A surface that sets greasy side chains beside positively charged ones poses an awkward chemical problem: a binder has to cover the first kind while compensating the second for any water it displaces. The site considered here, on an oxidoreductase from Actinacidiphila, was such a surface, and the binder was a nanobody. Structures and outcomes alike were computed, so every statement about binding is a prediction with no measurement behind it.

Target sequence: MTILTPDLRALIESGPLTHLSTVNPDGSPQSTLIWIGLDGDDIVSAHMMLRQKVRNVQREPRVVLTFTAPATPGAMLAPYAFLHAKATVEEGGARDLLTRLGKVYVAPDYEFPLPPGEGYLLRYAVERVGGVGPWAPPM

Starting nanobody: EVQLVESGGGLVQAGGSLRLSCVASGIDLFLDLLAWYRQPPGNERDWVATIWSVYIDYADSVKGRFTVSRDNAKNTLYLQMNSLEPEDTATYYCWDTDERIWGQGTLVTVSS

A model of the two together, with the target as the first chain:
């Protein structure tokens, strides 16, 4: 059973600009832009340095991912998704993922300018989907 | 240990050019949402430009005159400012949106 419907998978694979919301040590939210991809039933992102978002996930794994789809001409609201997920941090795989995502988000022949190090891969196990679009539950 | 240090400000005549540098420590220049802001004397900070990944956007007032670039090997963000006008006089700051860190700023004065 997968919570990621075909329409949602297609949107994720299209390279949407994605906001990741995490929780800071003082309980306040942090929102950052990330690239995302798919690994089976999980969403993944990669980061080359230990950033606040990675430290936030290590402490509090409950996160939200939000992204938009292109508006239909004449529509007042562009479709969007929000995904409640549990995130985990893995060492390894970040370099390969950034290489793959650079080809999605930038261009098919893009070579991501990888700095030294193995980086961090974040894995998102999606628990709930909402928003406006074919991936959202009916009203 | 996350730090942004601007340099390259100074006095320049209208029509001139200047390149500002922002040396970053503990910041990923490609994957962090970075920006240039400026604060004219006696005014609030105004957005100048944003860079994330390969996406760059500029305020209308600087489009075509200012260019953001970066050198990942030097971990440095640049702002190339051409065709400077007296209205460009300000303290220029780099900003990391993700870490919520400002640099200390560098003053640019454009004389007429």
């Amino acid at each position: 059973m997968t919570i990621l419907t075909p329409d949602l998978r297609a949107l994720i694979e299209s390279g949407p600009l994605t906001h990741l919301s995490t929780v800071n040590p003082d309980g306040s939210p942090q929102s950052t832009l990330i690239w995302i991809g798919l690994d089976g039933d999980d969403i993944v992102s990669a980061h080359m340095m230990l950033r606040q978002k990675v430290r936030n996930v290590q402490r509090e794994p409950r996160v939200v991912l939000t992204f938009t789809a292109p508006a239909t001409p004449g529509a007042m609201l562009a479709p969007y998704a929000f995904l409640h997920a549990k995130a985990t941090v893995e060492e390894g795989g970040a370099r390969d993922l950034l290489t793959r995502l650079g080809k999605v988000y930038v261009a098919p022949d893009y070579e991501f300018p990888l700095p030294p190090g193995e980086g961090y891969l974040l894995r998102y196990a999606v628990e709930r989907v909402g928003g406006v679009g074919p991936w959202a539950p009916p009203m | 240990e996350v730090q942004l240090v601007e340099s390259g400000g100074g006095l320049v005549q209208a029509g001139g050019s200047l390149r500002l540098s922002c040396v970053a420590s503990g910041i990923d220049l490609f994957l962090d949402l970075l920006a240039w802001y400026r604060q004219p004397p006696g005014n609030e900070r105004d957005w100048v430009a944003t860079i994330w990944s390969v996406y760059i956007d500029y305020a209308d007032s600087v489009k075509g005159r200012f260019t953001v670039s970066r050198d990942n090997a030097k971990n440095t963000l640049y702002l190339q400012m051409n065709s400077l006008e007296p209205e460009d006089t300000a303290t220029y700051y780099c900003w990391d949106t993700d870490e919520r860190i400002w640099g200390q700023g560098t003053l640019v004065t454009v004389s007429s």

Residues are numbered sequentially along each chain, without an antibody numbering scheme. Each step mutated the best design so far, called the parent sequence, and was judged against it.

The first step combined Phe30→Ile in the binder's CDR1 with Asp98→Arg in CDR3. Phe30 had rested against target Trp35, Tyr110, Phe112 and Pro113, while Asp98 had a backbone hydrogen bond with target Gln30 and touched Thr32. Predicted affinity following the pair turned out much lower. No reliable binding pose emerged. An arginine near the target's basic residues may have been repelled, but the two mutations could not be separated.

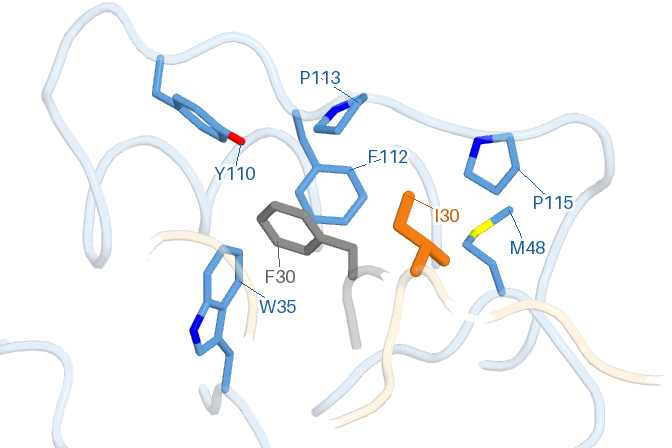
Phe30→Ile laid onto the parent's pose near target Trp35, Tyr110, Phe112 and Pro113, with the old side chain gray, the new one orange and target residues blue. Dashes in these pictures mark polar contacts in a single prediction; the text counts only contacts that most of the models share.

Leu31→Phe in CDR1 came next, with Ser53→Gln in CDR2. Leu31 had nestled against target Leu98 and Phe112, and Ser53 had grazed target Trp35. The mutations rendered the binder less potent in the prediction, and its placement became uncertain. Both added bulk, so crowding at either position was plausible.

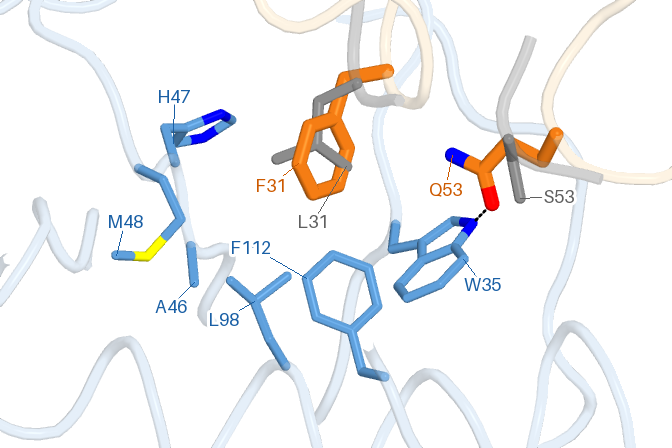
Leu31→Phe and Ser53→Gln, with target Trp35, Leu98 and Phe112.

Asp32→Lys was then paired with Ser53→Gly. Asp32, in CDR1, had formed a salt bridge with target Arg51, whereas Ser53 had only its light touch on Trp35. Basically, this pushed predicted binding far downward. The complex had no dependable geometry. Placing a positive charge opposite an arginine was the likelier cause, although glycine could also have loosened CDR2.

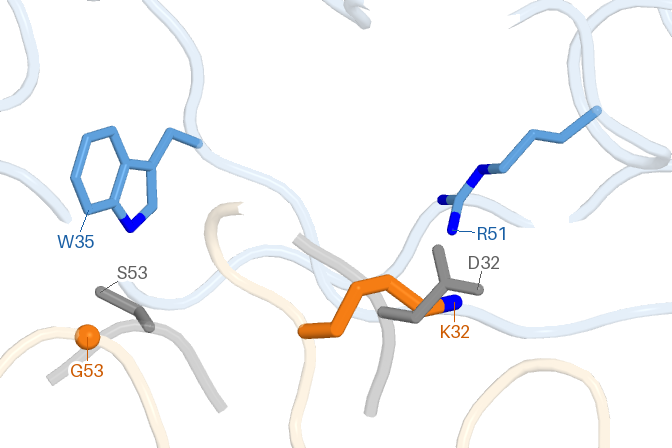
Asp32→Lys and Ser53→Gly, with target Trp35 and Arg51.

Leu31→Arg, made alone, replaced the leucine lying against target Leu98 and Phe112. Computed affinity turned out much lower, with no convincing pose. Burying a charge among nonpolar groups costs it its water, so this position probably needed a hydrophobic side chain, perhaps one no bulkier than leucine given the earlier phenylalanine.

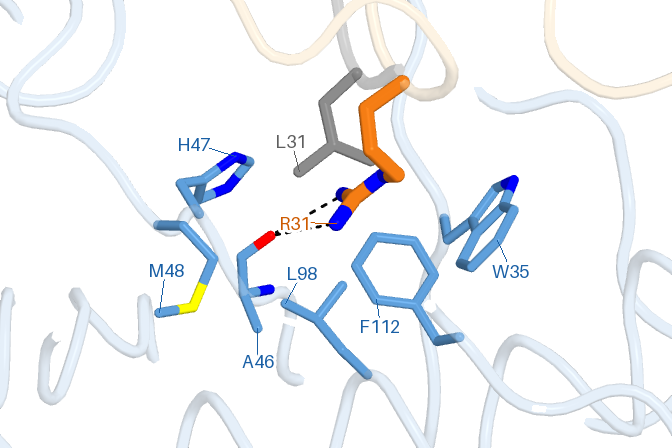
Leu31→Arg, with target Trp35, Met48, Leu98 and Phe112.

Asp28→Ser shortened a CDR1 residue that had leaned on target Met49. It left the binder less potent, as modelled. Ser28 held no persistent contact, although binder Leu31 gained one with target Trp35. Serine may have been too short to engage this stretch of the target.

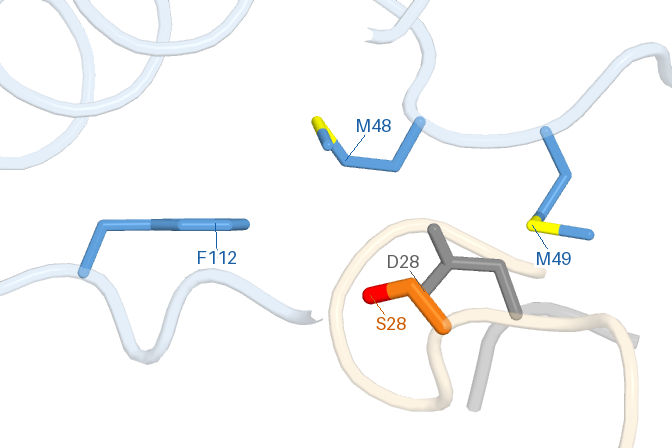
Asp28→Ser, with target Met48, Met49 and Phe112.

Asp32→Met and Val54→Phe altered the salt-bridge partner of target Arg51 and a CDR2 residue touching target Val106 and Tyr110. Together they pushed expected binding downward. Met32 lay against Arg51 without pairing its charge, and Phe54 found the same neighbors as valine. Binder Leu31 traded target Leu98 for Trp35, Phe30 left target Pro113, and Gly26 lost its backbone hydrogen bond to Arg51. The missing salt bridge was a reasonable suspect, though it was not tested separately.

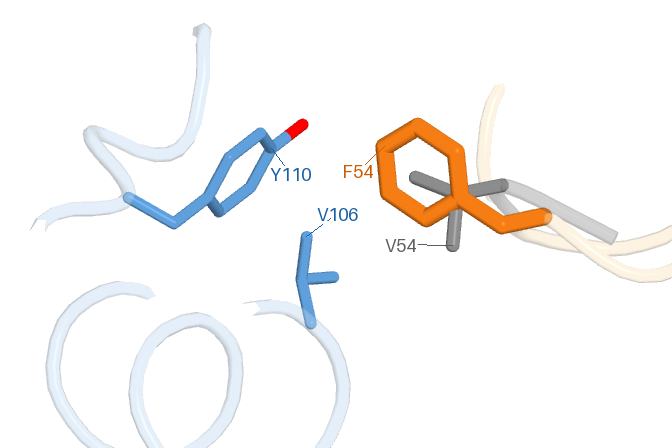
Val54→Phe, with target Val106 and Tyr110.

Asp98→Tyr and Glu99→Trp put aromatic rings into CDR3. Asp98 had contacted target Gln30 and Thr32, while Glu99 had formed salt bridges with target Arg51 and Arg55 and a hydrogen bond to the Gln52 backbone. Predicted affinity turned out far lower, and the binder could not be placed with confidence. The rings presumably could not replace two negative charges beside a basic patch.

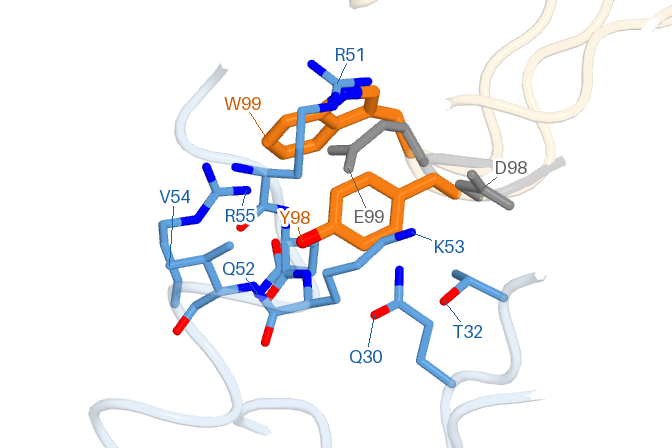
Asp98→Tyr and Glu99→Trp laid onto the parent's pose, with target Gln30, Thr32, Arg51, Gln52 and Arg55.

Gly26→Tyr in CDR1 was tried with Ser53→Lys. Gly26 had hydrogen-bonded to target Arg51 through its backbone, and Ser53 sat at the edge of target Trp35. The pair rendered the binder much less potent in the calculation. With no trustworthy pose, there were no contacts to explain why. Tyrosine might have distorted the loop, or lysine might have fitted poorly beside the tryptophan.

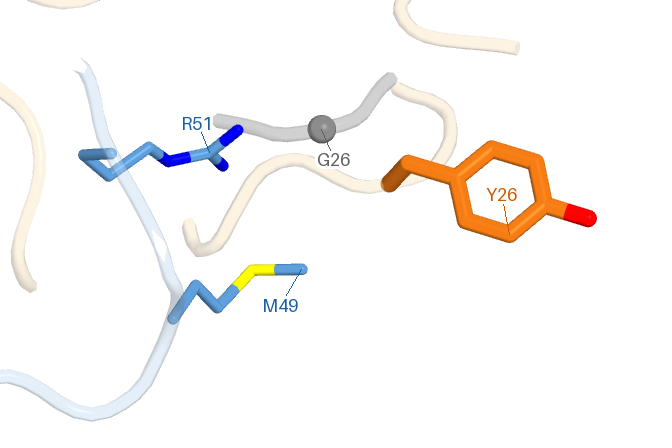
Gly26→Tyr, with target Met49 and Arg51.

Asp28→Trp and Tyr55→His changed residues that had touched target Met49 and Leu17, respectively. Basically, they pushed predicted binding upward, and this variant became the parent sequence. Trp28 spread across target Met48, Met49, Leu98, Phe112 and Pro115, while His55 in CDR2 only brushed Leu17. Binder Leu31 shifted from target Leu98 to Trp35, Phe30 lost target Pro113, and Gly26 lost its bond to Arg51. Extra nonpolar burial could have outweighed those losses, but histidine's share was unknown.

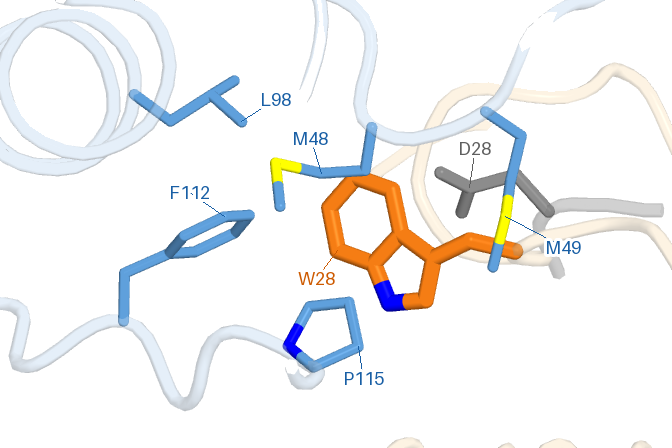
Asp28→Trp, with target Met48, Met49, Leu98, Phe112 and Pro115.

On this new parent, Glu99→Phe replaced the glutamate that bridged target Arg51 and Arg55 and bonded to the Gln52 backbone. Modelled affinity turned out much lower, and no credible pose remained. Because this mutation stood alone, it supported the idea that position 99 needed its carboxylate, which neither aromatic replacement could supply.

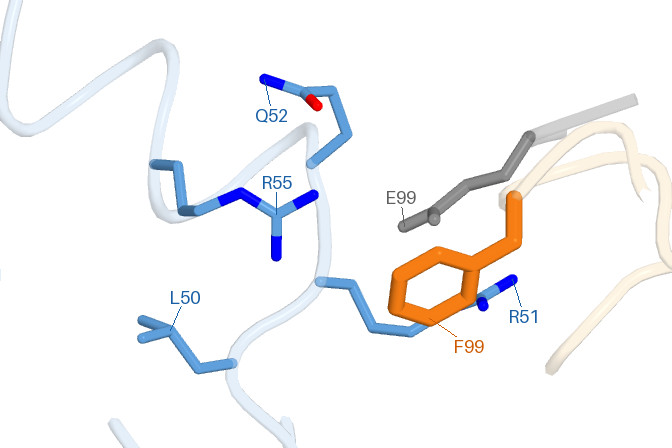
Glu99→Phe laid onto the parent's pose, with target Arg51, Gln52 and Arg55.

Thr97→Asp changed a CDR3 residue that had no lasting contact with the target. It rendered the binder more potent in the prediction and was carried forward. Asp97 itself only skimmed target Ser31 and Thr32. Its neighbor Asp98, however, left Thr32 and gained another hydrogen bond with target Gln30, plus packing and a salt bridge with Arg51, against which Glu99 stopped packing. The benefit therefore seemed indirect, arising from a repositioned loop or from more negative charge near the basic patch.

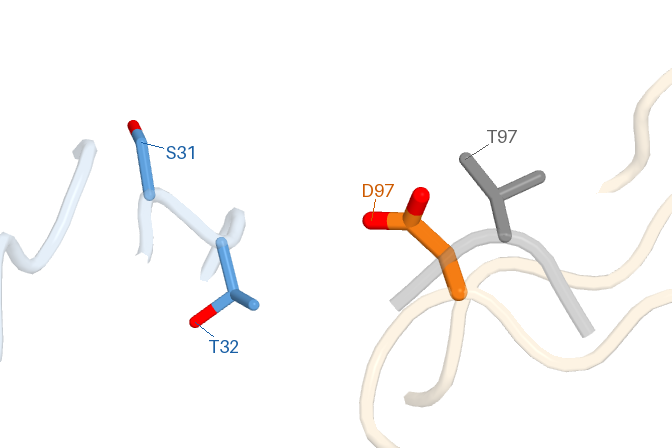
Thr97→Asp, with target Ser31 and Thr32.

Asp98→Asn was next combined with Arg100→Leu, also in CDR3. Asp98 by then paired with target Arg51 and hydrogen-bonded to Gln30 and the backbone of Gln52 and Lys53, whereas Arg100 only grazed target Asn24, Asp26 and Ser28. Expected binding was pushed far downward. Asn98 kept the backbone bond to Gln30 and touched Thr32 and Arg51, but lost the salt bridge and the other hydrogen bonds. Leu100 made no stable contact, and the binder's Trp28 and Glu99 lost some packing. Since asparagine nearly matches aspartate in shape, the missing charge was the likely problem, although Leu100 may have contributed.

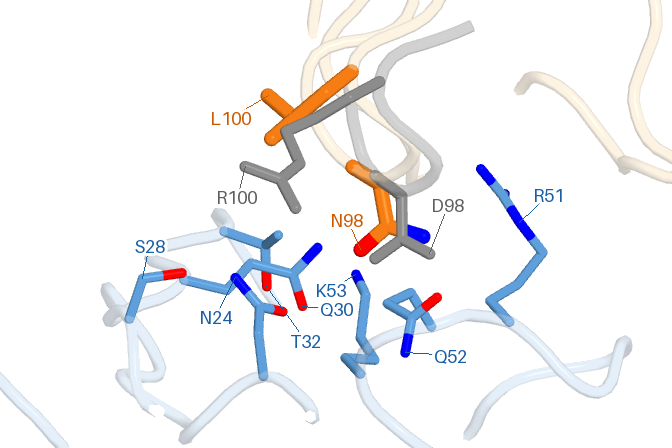
Asp98→Asn and Arg100→Leu, with target Asn24, Ser28, Gln30, Arg51, Gln52 and Lys53.

Asp32→Arg, made alone, replaced an aspartate that lay against target Arg51 and paired with its charge. Computed affinity turned out far lower, without a well-defined pose. Repulsion fitted the whole series at this position: the variant with neutral methionine had suffered less than those with lysine or arginine.

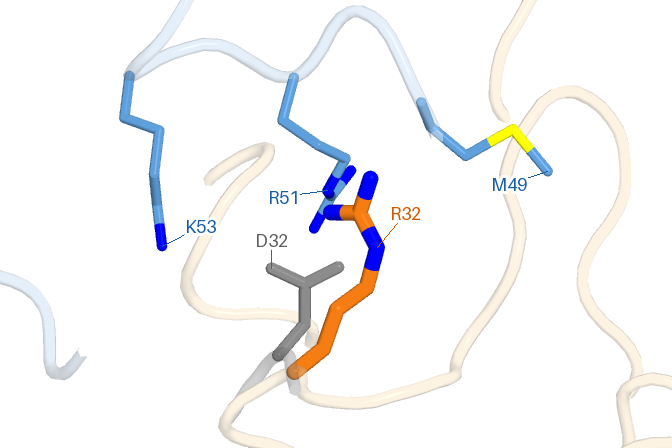
Asp32→Arg laid onto the parent's pose, with target Met49, Arg51 and Lys53.

Trp28→Asp restored the original residue, alongside Phe30→Val. Trp28 had covered target Met48, Met49, Leu98, Phe112, Leu114 and Pro115, and Phe30 had rested on target Trp35 and Tyr110. The pair rendered the binder more potent, as modelled, and gave the new parent sequence. Asp28 now packed against Met48 and Met49 and hydrogen-bonded to their backbone, while Val30 touched Trp35 and Phe112. The smaller valine may have let CDR1 settle where aspartate could make those bonds, though neither mutation was isolated. Valine's presence also hinted that Asp98→Arg, more than Phe30→Ile, had harmed the first step.

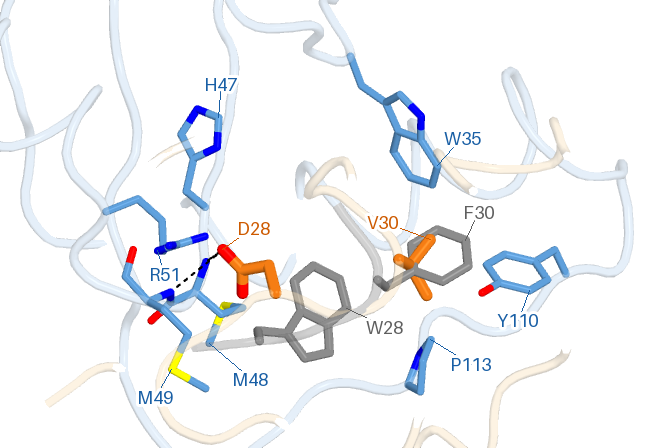
Trp28→Asp and Phe30→Val, with target Trp35, Met48, Met49 and Tyr110.

Gly26→Arg and the CDR3 mutation Asp96→Tyr changed two partners of target Arg51, which Gly26 again held by a backbone hydrogen bond and Asp96 by a salt bridge. Basically, they pushed predicted binding far downward. Arg26 kept the backbone bond, and Tyr96 packed against and hydrogen-bonded to Arg51 without pairing its charge. Binder Asp28 lost its hold on target Met49, and Asp32 its salt bridge with target Lys53. Removing an acid and adding a base probably both worked against this positive surface, in unknown proportions.

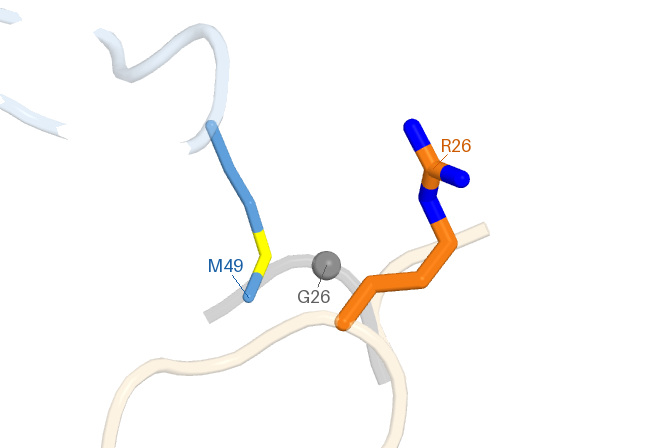
Gly26→Arg, with target Met49.

The best design overall was the one produced by Trp28→Asp and Phe30→Val. It differed from the start by Phe30→Val, Tyr55→His and Thr97→Asp, had a confidently modelled interface, and was predicted to bind far better.

Final nanobody: EVQLVESGGGLVQAGGSLRLSCVASGIDLVLDLLAWYRQPPGNERDWVATIWSVHIDYADSVKGRFTVSRDNAKNTLYLQMNSLEPEDTATYYCWDDDERIWGQGTLVTVSS

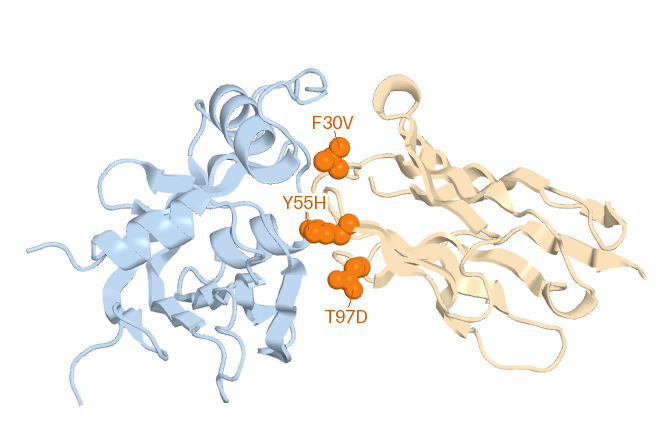
The whole final complex, with the target pale blue, the binder pale orange and side chains that differ from the start as orange spheres.

Above all, the predictions favored acidic side chains facing the target's basic patch. Binder Asp32, Asp96 and Asp98 surrounded target Arg51, Asp32 and Asp98 also reached Lys53, and Glu99 paired with Arg55, with Asp97 apparently helping indirectly. On the nonpolar side, they favored modest hydrophobic residues, binder Val30 and Leu31, against target Trp35 and Phe112. Binder Trp52 lay across target Leu17, Leu33, Ile34 and Trp35 but was never varied, and Val54 met target Val106. Position 28 appeared in improved designs either as tryptophan covering nonpolar surface or as aspartate bonding to the target's Met48 and Met49 backbone, whereas serine fell short.

The predictions disfavored positive charge at binder positions 31 and 32 and an aromatic ring at 99. Replacing Asp96, Asp98, Gly26 or Ser53 also looked unfavorable, with less certainty, because those positions were only ever mutated in pairs.